# Changing a nanobody against a MalT-like TPR domain, one variant at a time

The surface this nanobody covers is mostly helical, with charged and polar side chains running among leucines and tyrosines. It belongs to the target, a MalT-like TPR region domain-containing protein from Streptomyces. All the structures and binding outcomes here come from computation, and none from measurement.

Target sequence: MGRAEEVRELTSDGANGGWLRFDGSRLAEERGARYARLGRLDLAEATLQEALQYQEALQYQALASGQSLRRRGAVLTDLAAIGVQRRDSEQALSYGREAVELARASSSGYIARRLRDLCDEFGPLSRDHRVAELGAEIATLSTP

Starting nanobody: EVQLVESGGGLVQAGGSLRLSCVASGIIVGVASLAWYRQPPGNERDWVATISIGVEYSADSVKGRFTVSRDNAKNTLYLQMNSLEPEDTATYYCWDQTRRIWGQGTLVTVSS

A model of the two together, with the target as the first chain:
């Protein structure tokens, strides 16, 4: 019994409205983060972008919650981290800026901590003044 | 299949105002993460402003002068630009961050 057959069985049960929704967004979020930890950056990015698209579909269906903003912030932080590993300032900035704003809007200590971990990885990218400014903004998030 | 089409650019005197539009198809503007970028002549593209679910934010250089917004019924993203300066001269692009898709751009020229 392969993974494909298990997905088919869940899809059959998911016609009742539960499992397909969880499998789409949550699975992509978890797989994408795993690929990033393994250094599979292209696969991680594609999977995390898919997760963002699932999150948009859930919000369109009016299923979004405050917890979904925290999950979106985590995905964006992972995408920014891929940019940092690639030494791609534009990727780090585009995703990092949105993650900062979501951390503020949700008052999420979780996103803020992930963003501070991201700052620790900036290294040479901090020579780009825009990346340094992002780091300064991250430092203003949540007061322990 | 996803398309972003900018319009509303033109020539305007310093101190004037313009509103740019980005009409989208193949995505739902109301829930997408969308941004405006600009490319001044001879320079790289610079980020201007972003709107997403629950947040909107802009570059320091345009804060207080530019406002990003959207009209979900028209599936359109807007950039309201006030107090324009010659340094705002650029081609302005609409960007879908999730799908990494650019529009074709609309030229804004601000004269002294």
């Amino acid at each position: 019994m392969g993974r494909a057959e298990e997905v088919r069985e869940l899809t059959s049960d998911g016609a009742n409205g539960g499992w397909l929704r969880f499998d789409g967004s949550r699975l992509a979020e978890e797989r994408g983060a795993r690929y990033a930890r393994l250094g599979r950056l292209d696969l991680a990015e594609a999977t995390l972008q898919e997760a963002l698209q699932y999150q948009e579909a859930l919000q369109y269906q009016a299923l979004a919650s405050g917890q979904s903003l925290r999950r979106r912030g985590a995905v964006l932080t992972d995408l920014a981290a891929i940019g940092v590993q690639r030494r791609d300032s534009e990727q780090a900035l585009s995703y990092g800026r949105e993650a900062v704003e979501l951390a503020r809007a949700s008052s999420s200590g979780y996103i803020a901590r992930r963003l501070r971990d991201l700052c620790d990885e900036f290294g040479p990218l901090s020579r780009d003044h825009r990346v340094a400014e992002l780091g300064a903004e991250i430092a203003t998030l949540s007061t322990p | 299949e996803v398309q972003l089409v900018e319009s509303g650019g033109g020539l305007v005197q310093a101190g004037g105002s313009l509103r740019l539009s980005c009409v989208a198809s193949g995505i739902i503007v109301g829930v997408a993460s969308l941004a405006w970028y600009r490319q001044p002549p001879g320079n790289e593209r610079d980020w201007v402003a972003t709107i997403s679910i629950g947040v909107e934010y802009s570059a320091d250089s345009v804060k207080g002068r530019f406002t990003v917004s959207r009209d979900n019924a028209k599936n359109t993203l807007y950039l309201q630009m006030n107090s324009l300066e010659p340094e705002d001269t650029a081609t302005y692009y609409c960007w879908d961050q999730t799908r990494r898709i650019w529009g074709q751009g609309t030229l804004v020229t601000v004269s002294s």

Numbering runs sequentially along each chain, without an antibody numbering scheme. Every change is in the binder, and each variant is built on, and compared with, the best design so far.

## 1. I53E

The binder's Ile53, in CDR2, rests against the target's Gln59. On this prediction, I53E would make binding much weaker.

The variant cannot be placed reliably on the target. A plausible reason is that a carboxylate is costly to bury where a hydrocarbon sat, especially on a surface already rich in glutamates.

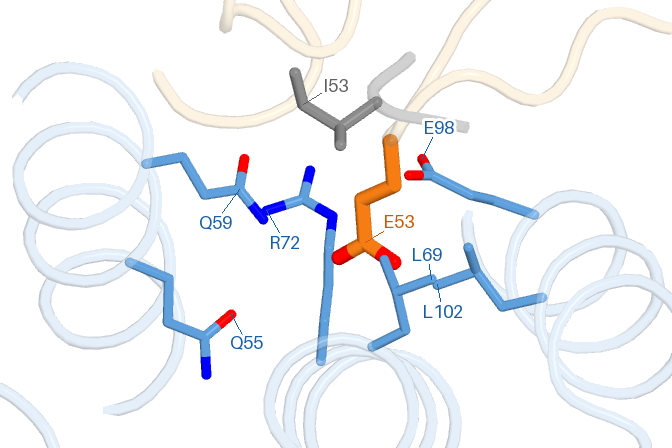
I53E laid onto the earlier pose near target Gln59, Leu69 and Arg72, with the old side chain gray, the new one orange and the target's residues blue. Only one of the repeated predictions is pictured each time, with dashes for its possible hydrogen bonds; some don't hold up in repeat predictions, and the text doesn't count them.

## 2. Y57W/R99K

Binder Tyr57, in CDR2, lies along target Arg97, Glu98 and Glu101 and hydrogen-bonds to the Glu98 backbone. Binder Arg99, in CDR3, touches target Gln53 and forms a salt bridge with Glu56. In terms of predicted binding, Y57W/R99K is a large step backward.

No dependable complex emerges. Tryptophan is bulkier and lacks tyrosine's hydroxyl, while lysine keeps arginine's charge but has fewer hydrogen-bond donors. Either could be responsible.

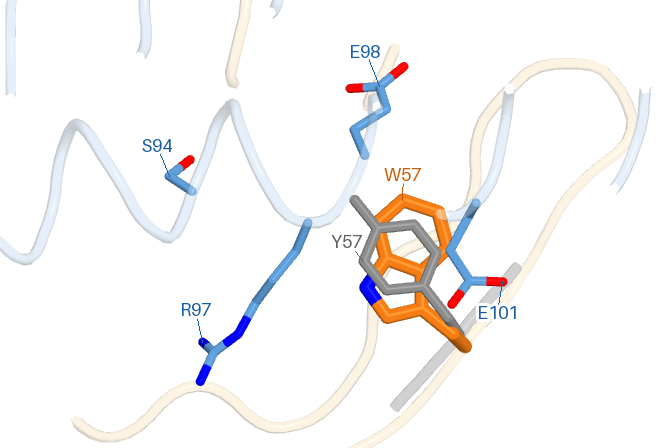
Y57W with target Ser94, Arg97, Glu98 and Glu101.

## 3. V31S/G54L

Binder Val31, in CDR1, contacts target Glu56, Gln59 and Tyr60, while Gly54, in CDR2, only grazes target Ala105. Binding-wise, the V31S/G54L variant is predicted to be improved, and both changes carry forward.

Ser31 stays against target Glu56 and hydrogen-bonds to its backbone. Leu54 reaches target Leu69 and Leu102, and binder Ser33 gains a hydrogen bond to target Arg72. Serine seems to supply a small polar partner, and leucine to cover hydrophobic surface that glycine cannot, but their contributions are inseparable here.

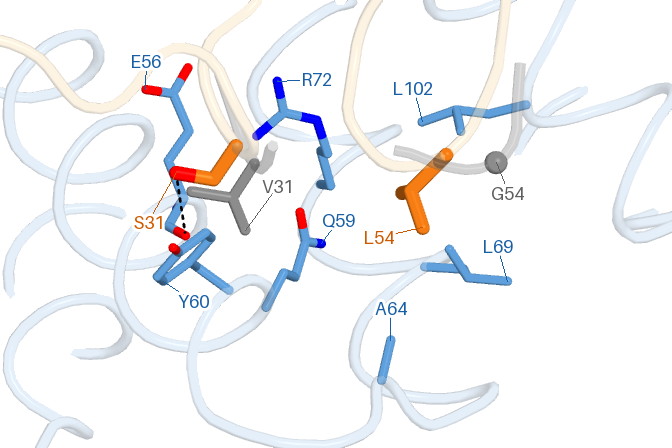
V31S/G54L with target Glu56, Tyr60, Leu69, Arg72 and Leu102.

## 4. L54I/Q97K

Binder Leu54 sits against target Leu69 and Leu102. Binder Gln97, in CDR3, leans on target Tyr95, shares a backbone hydrogen bond with it, and also hydrogen-bonds to target Glu98. If L54I/Q97K is made, binding is likely to be far poorer.

The model finds no convincing arrangement. Isoleucine branches closer to the backbone than leucine and may fit differently. Lysine could in principle pair with Glu98, but cannot copy an amide's hydrogen bonding. The blame remains unassigned.

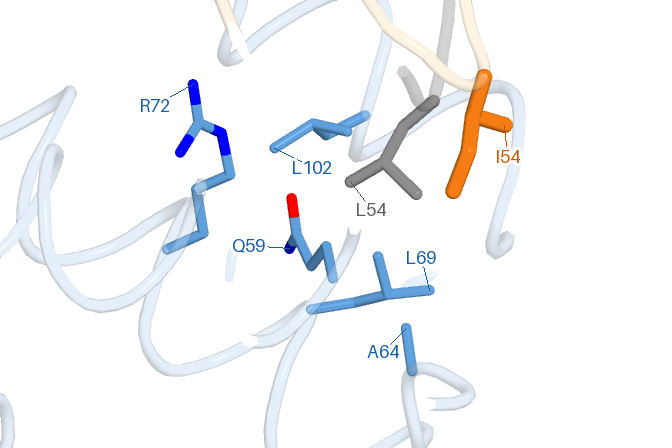
L54I laid onto the earlier pose, with target Ala64, Leu69 and Leu102.

## 5. T98A

Binder Thr98, in CDR3, touches target Leu52 and Gln53, hydrogen-bonds to Glu56, and makes a backbone hydrogen bond with Gln49. Modeled here, T98A appears to enhance binding, so it joins the best design so far.

Ala98 keeps only the contact with target Leu52, so the contacts alone do not explain the gain. Perhaps a smaller side chain lets the loop settle more comfortably.

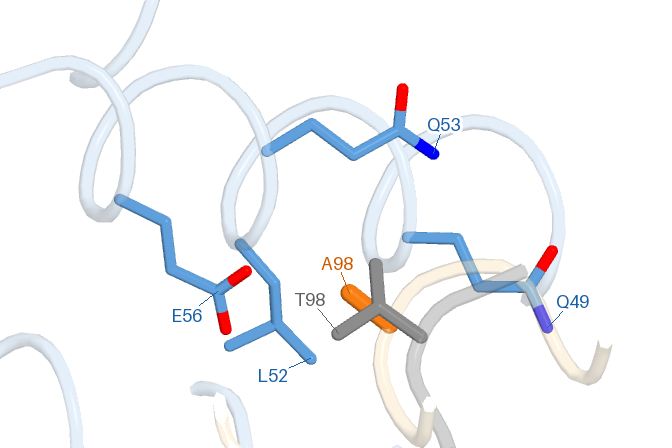
T98A with target Gln49, Leu52, Gln53 and Glu56.

## 6. L54M

In the best design so far, binder Leu54 nestles against target Tyr60 and Leu69. The prediction is that L54M would weaken binding considerably.

Met54 keeps Leu69 but loses Tyr60. Binder Ile53 also leaves Tyr60 and meets target Gln59, while binder Ile28 and Ser31 pick up the tyrosine. Since methionine is hydrophobic too, the likely issue is shape: its flexible, unbranched chain may brace CDR2 less well.

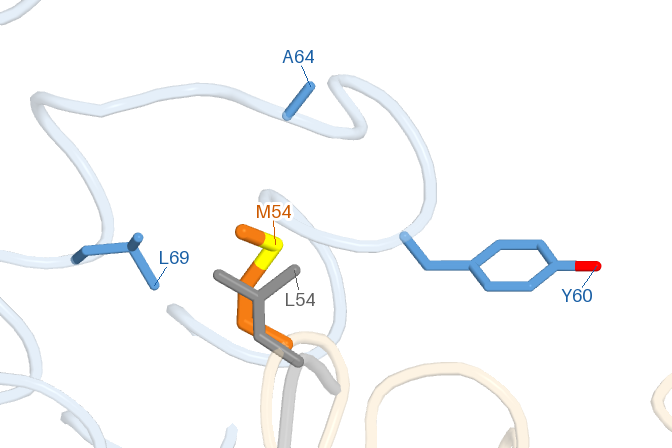
L54M with target Tyr60, Ala64 and Leu69.

## 7. I53S

Binder Ile53 now lies against target Tyr60 and Leu63. For computed binding, I53S is a major step back from the best design so far.

Ser53 hydrogen-bonds to target Gln59 instead. Binder Ile28 and Ser31 meet Tyr60, and Leu54 reaches target Ala64. These additions apparently cannot replace the hydrophobic contact, which fits the poor result with glutamate at this position.

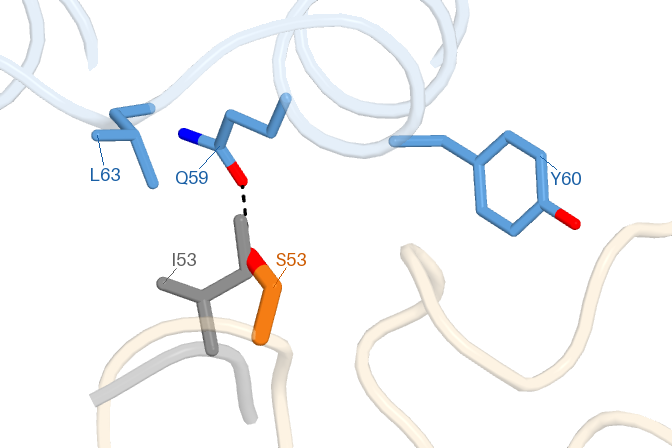
I53S with target Gln59, Tyr60 and Leu63.

## 8. S31L/R99K

Binder Ser31 touches target Glu56 and hydrogen-bonds to its backbone. Binder Arg99 contacts target Gln53 and pairs with the charge of Glu56. The S31L/R99K variant comes out severely impaired in predicted binding.

Its position on the target is unresolved. Both changes alter partners of Glu56, which may be the trouble. R99K has now appeared in two poor variants, but never alone.

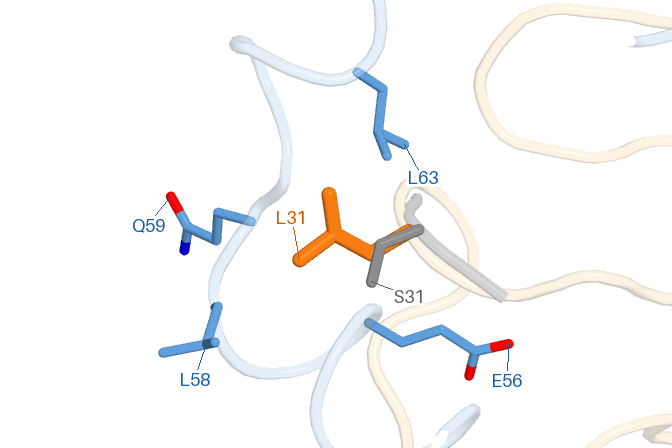
S31L with target Glu56, Leu58, Gln59 and Leu63.

## 9. S33F/A98V

Binder Ser33, in CDR1, hydrogen-bonds to target Arg72 and Glu98, and binder Ala98 touches target Leu52. With S33F/A98V, binding is expected to be much poorer.

There is no trustworthy complex to inspect. Phenylalanine puts a large ring where a hydroxyl links opposite charges, and valine restores the branched shape that threonine had at 98. Either might crowd the interface.

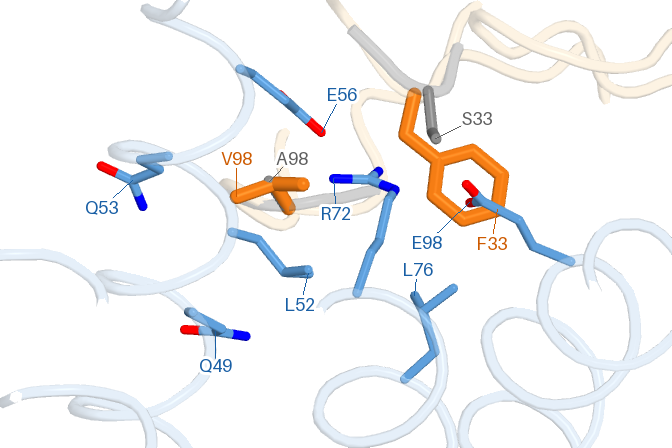
S33F/A98V laid onto the earlier pose, with target Leu52, Glu56, Arg72 and Glu98.

## 10. A32R

Binder Ala32, in CDR1, has only a faint contact with target Glu56. When A32R is modeled, it appears to impair binding greatly.

Arg32 merely brushes target Gln53 and Glu56, forming no salt bridge. Binder Ser31 loses its hold on Glu56, and Ser33 its bond to target Arg72. Binder Ile53 gains contact with Glu56, and Leu54 with target Leu63 and Leu102. The long side chain probably displaces its neighbors without earning anything from its charge.

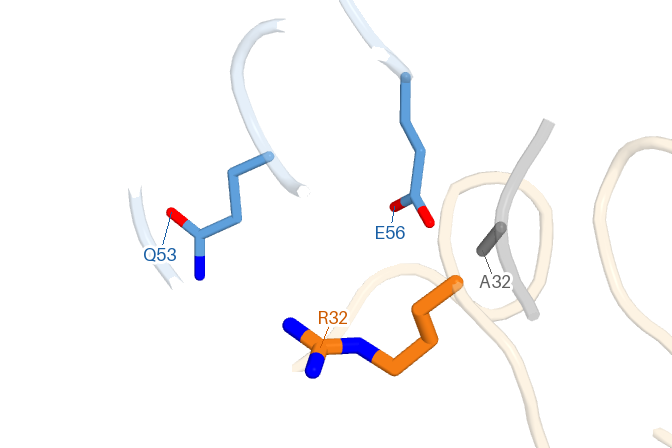
A32R with target Gln53 and Glu56.

## 11. S31L/A32S

Binder Ser31 hydrogen-bonds to the backbone of target Glu56, a residue that binder Ala32 just skims. By this prediction, S31L/A32S would leave binding far weaker.

The binder finds no well-defined place on the target. This second poor result with Leu31 suggests that bulk or the missing hydroxyl matters, although A32S may contribute.

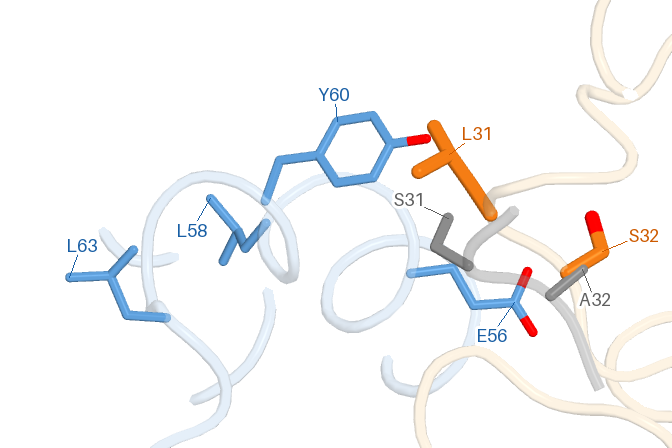
S31L/A32S with target Glu56, Leu58, Tyr60 and Leu63.

## 12. S33I/R100F

Binder Ser33 links target Arg72 and Glu98. Binder Arg100, in CDR3, forms a salt bridge with target Glu45 and lies against Gln49. As modeled, S33I/R100F is a big step backward for binding.

No credible binding geometry results. Both changes offer hydrocarbon to charged target residues, plausibly leaving them short of partners, but neither is tested alone.

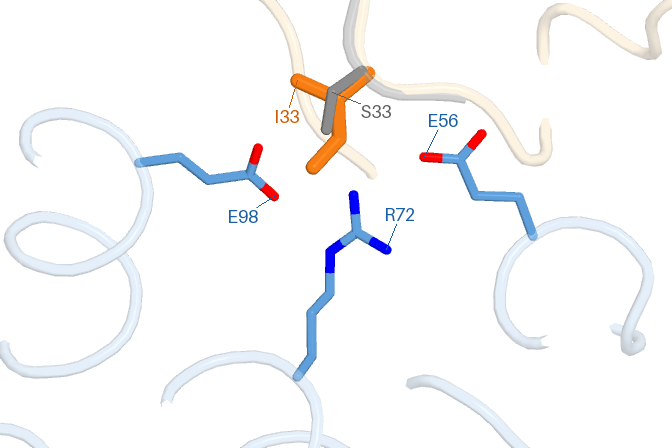
S33I laid onto the earlier pose, with target Glu56, Arg72 and Glu98.

## 13. S31F/A32S

The binder's Ser31 again starts out bonded to the target's Glu56 backbone, with Ala32 at the fringe of that contact. Predicted binding of the S31F/A32S variant is badly impaired.

Phe31 lies against target Gln59 and Tyr60 without the hydrogen bond, and Ser32 still hardly reaches Glu56. Binder Ile53 gives up target Tyr60 and Leu63 for Gln59. The ring may be competing with Ile53 for space, though the effect of A32S is again unknown.

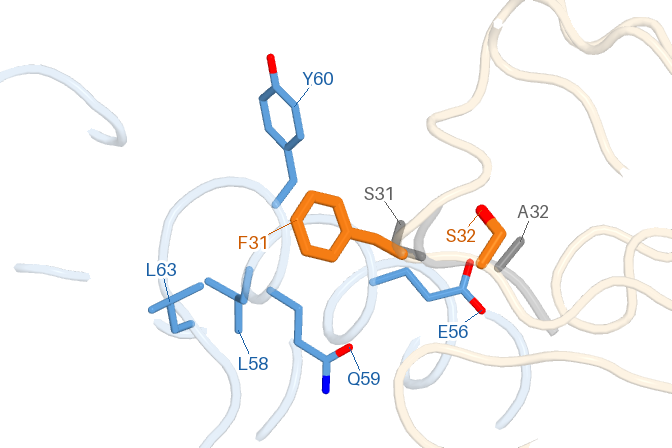
S31F/A32S with target Glu56, Gln59, Tyr60 and Leu63.

## 14. I53F/A98Q

Binder Ile53 contacts target Tyr60 and Leu63, and binder Ala98 contacts target Leu52. If I53F/A98Q is made, binding is likely to be a great deal poorer.

Phe53 sits against target Gln59 and Arg72, while the binder's Gln98 touches and hydrogen-bonds to target Gln49. Binder Leu54 and Val55 gain target Leu102, and Arg99 loses target Gln53. Even easing a like-charge approach between binder Asp96 and target Glu56 does not compensate. Both larger residues abandon the original hydrophobic partners, so either may fit poorly.

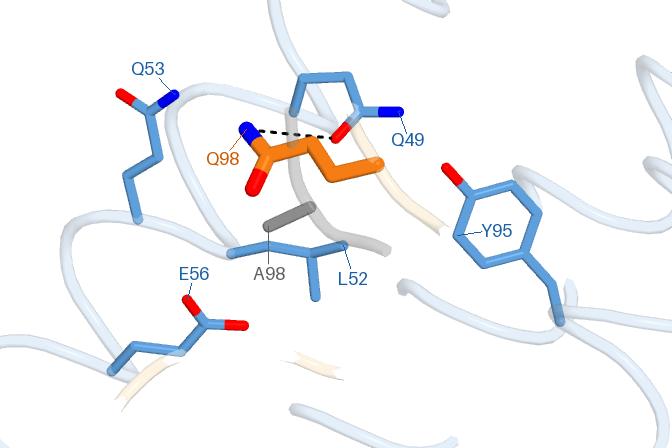
A98Q with target Gln49, Leu52, Gln53 and Glu56.

## 15. S31G/R99N

Binder Ser31 and Arg99 both hold target Glu56, through a hydrogen bond to its backbone and a salt bridge respectively, and Arg99 also touches target Gln53. In the model, S31G/R99N appears to impair binding sharply.

Gly31 scarcely meets Glu56, Asn99 has no lasting contact, and the binder shifts. Its Ser33 loses target Arg72, and Leu54 loses target Leu69. Binder Ile53 meets Glu56, Asp96 moves away from it, and Leu54 and Val55 reach target Leu102. Giving up both polar links to Glu56 probably loosens the register of the loops.

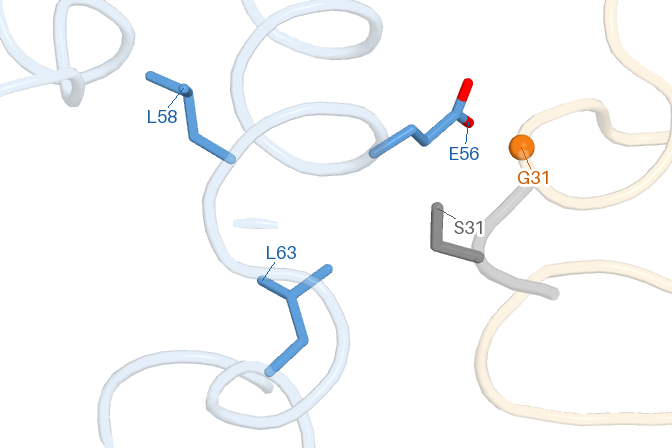
S31G with target Glu56, Leu58 and Leu63.

## 16. S52H

Binder Ser52, in CDR2, is only marginally in contact with target Glu98. On this prediction, S52H would make binding weaker.

His52 touches target Arg72 and Glu98 and hydrogen-bonds to the arginine. Binder Leu54 gains target Ala64, and binder Gln97 gains target Ser94. These extra contacts do not account for the decline, though burying a ring beside charged groups may carry a cost.

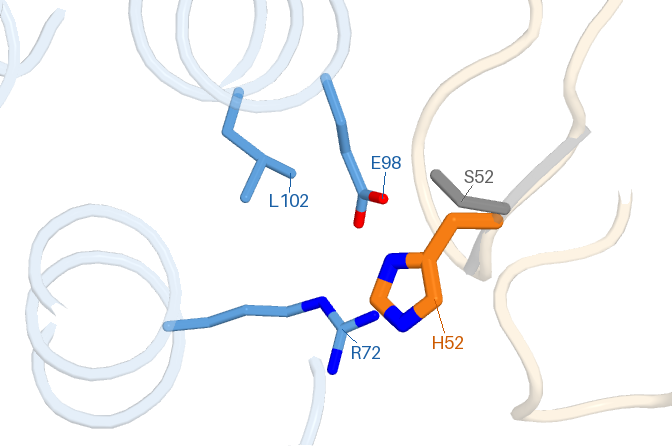
S52H with target Arg72, Glu98 and Leu102.

## 17. A98R

Binder Ala98 has target Leu52 as its partner. In terms of expected binding, A98R is a step backward from the best design so far.

Arg98 stretches along target Gln49, Leu52 and Gln53 and forms a salt bridge with Glu56. Binder Leu54 gains target Leu63 and Leu102, and binder Gln97 gains target Ser94. However, binder Ser31 and Ser33 lose their bonds to target Glu56 and Arg72, and Ile53 loses target Tyr60. The bulk seems to unsettle the other loops, consistent with alanine also outperforming threonine here.

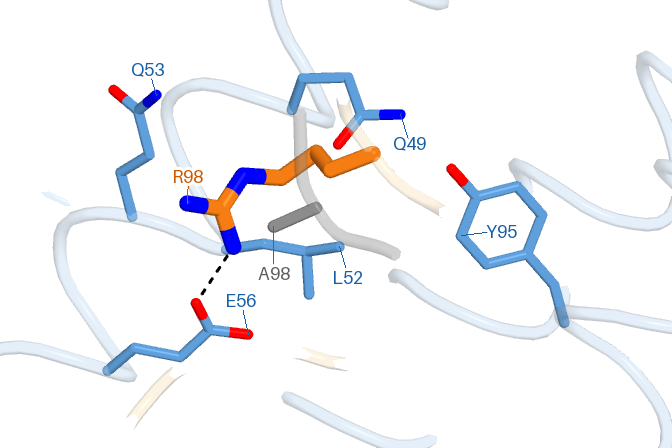
A98R with target Gln49, Leu52, Gln53 and Glu56.

## 18. I28N/Q97Y

Binder Ile28, in CDR1, has no consistent target contact. Binder Gln97 rests on target Tyr95, with a backbone hydrogen bond to it and another bond to target Glu98. Binding-wise, I28N/Q97Y is predicted to be heavily impaired.

The model cannot settle on a complex. Tyrosine may be too large for the glutamine's place, but I28N could also alter the shape of CDR1.

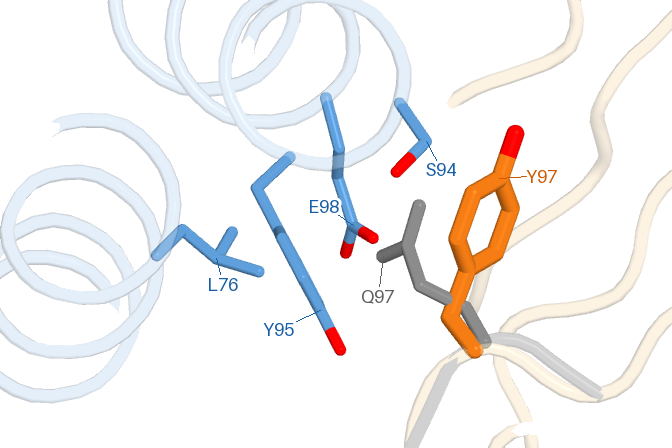
Q97Y laid onto the earlier pose, with target Leu76, Ser94, Tyr95 and Glu98.

## The best design and what the target wants

The best design overall is variant 5, carrying V31S/G54L/T98A. It is predicted to bind far better than the starting nanobody, with a confidently modeled interface.

Final nanobody: EVQLVESGGGLVQAGGSLRLSCVASGIIVGSASLAWYRQPPGNERDWVATISILVEYSADSVKGRFTVSRDNAKNTLYLQMNSLEPEDTATYYCWDQARRIWGQGTLVTVSS

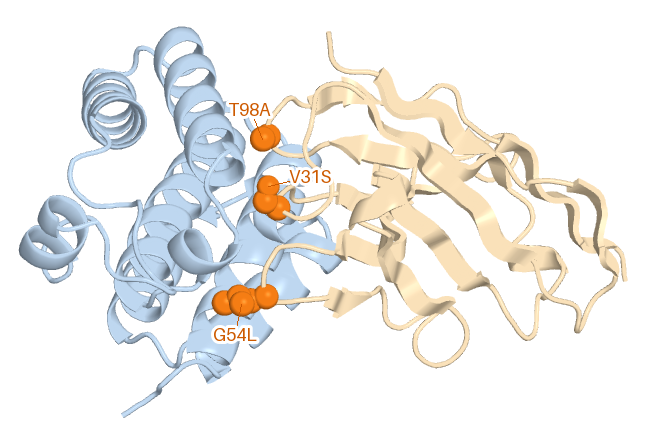
The whole final complex, with the target pale blue, the binder pale orange and the side chains that differ from the start as orange spheres.

The predictions favor branched hydrophobic side chains in CDR2, with binder Ile53 and Leu54 covering target Tyr60, Leu63 and Leu69. Shape seems to count, since even methionine does poorly at 54. Nearby, binder Tyr57 spans target Arg97, Glu98 and Glu101, supported by Val55 and framework Trp47.

In CDR1, they favor small residues: Ser31 for the target's Glu56 backbone, Ala32 beside it, and Ser33 for target Arg72 and Glu98. In CDR3, they favor Gln97 against target Tyr95 and Glu98, a compact Ala98 against target Leu52, and Arg99 and Arg100 paired with target Glu56 and Glu45. The evidence for binder positions 31, 33, 57, 97, 99 and 100 comes only from combined changes, so it is less certain.

The modeled results argue against polar or acidic residues at binder position 53 and extra bulk at 32, 52 or 98. A new hydrogen bond or salt bridge is no guarantee of better predicted binding, particularly when it comes at the expense of the CDR1 serines' bonds or the hydrophobic contacts of CDR2.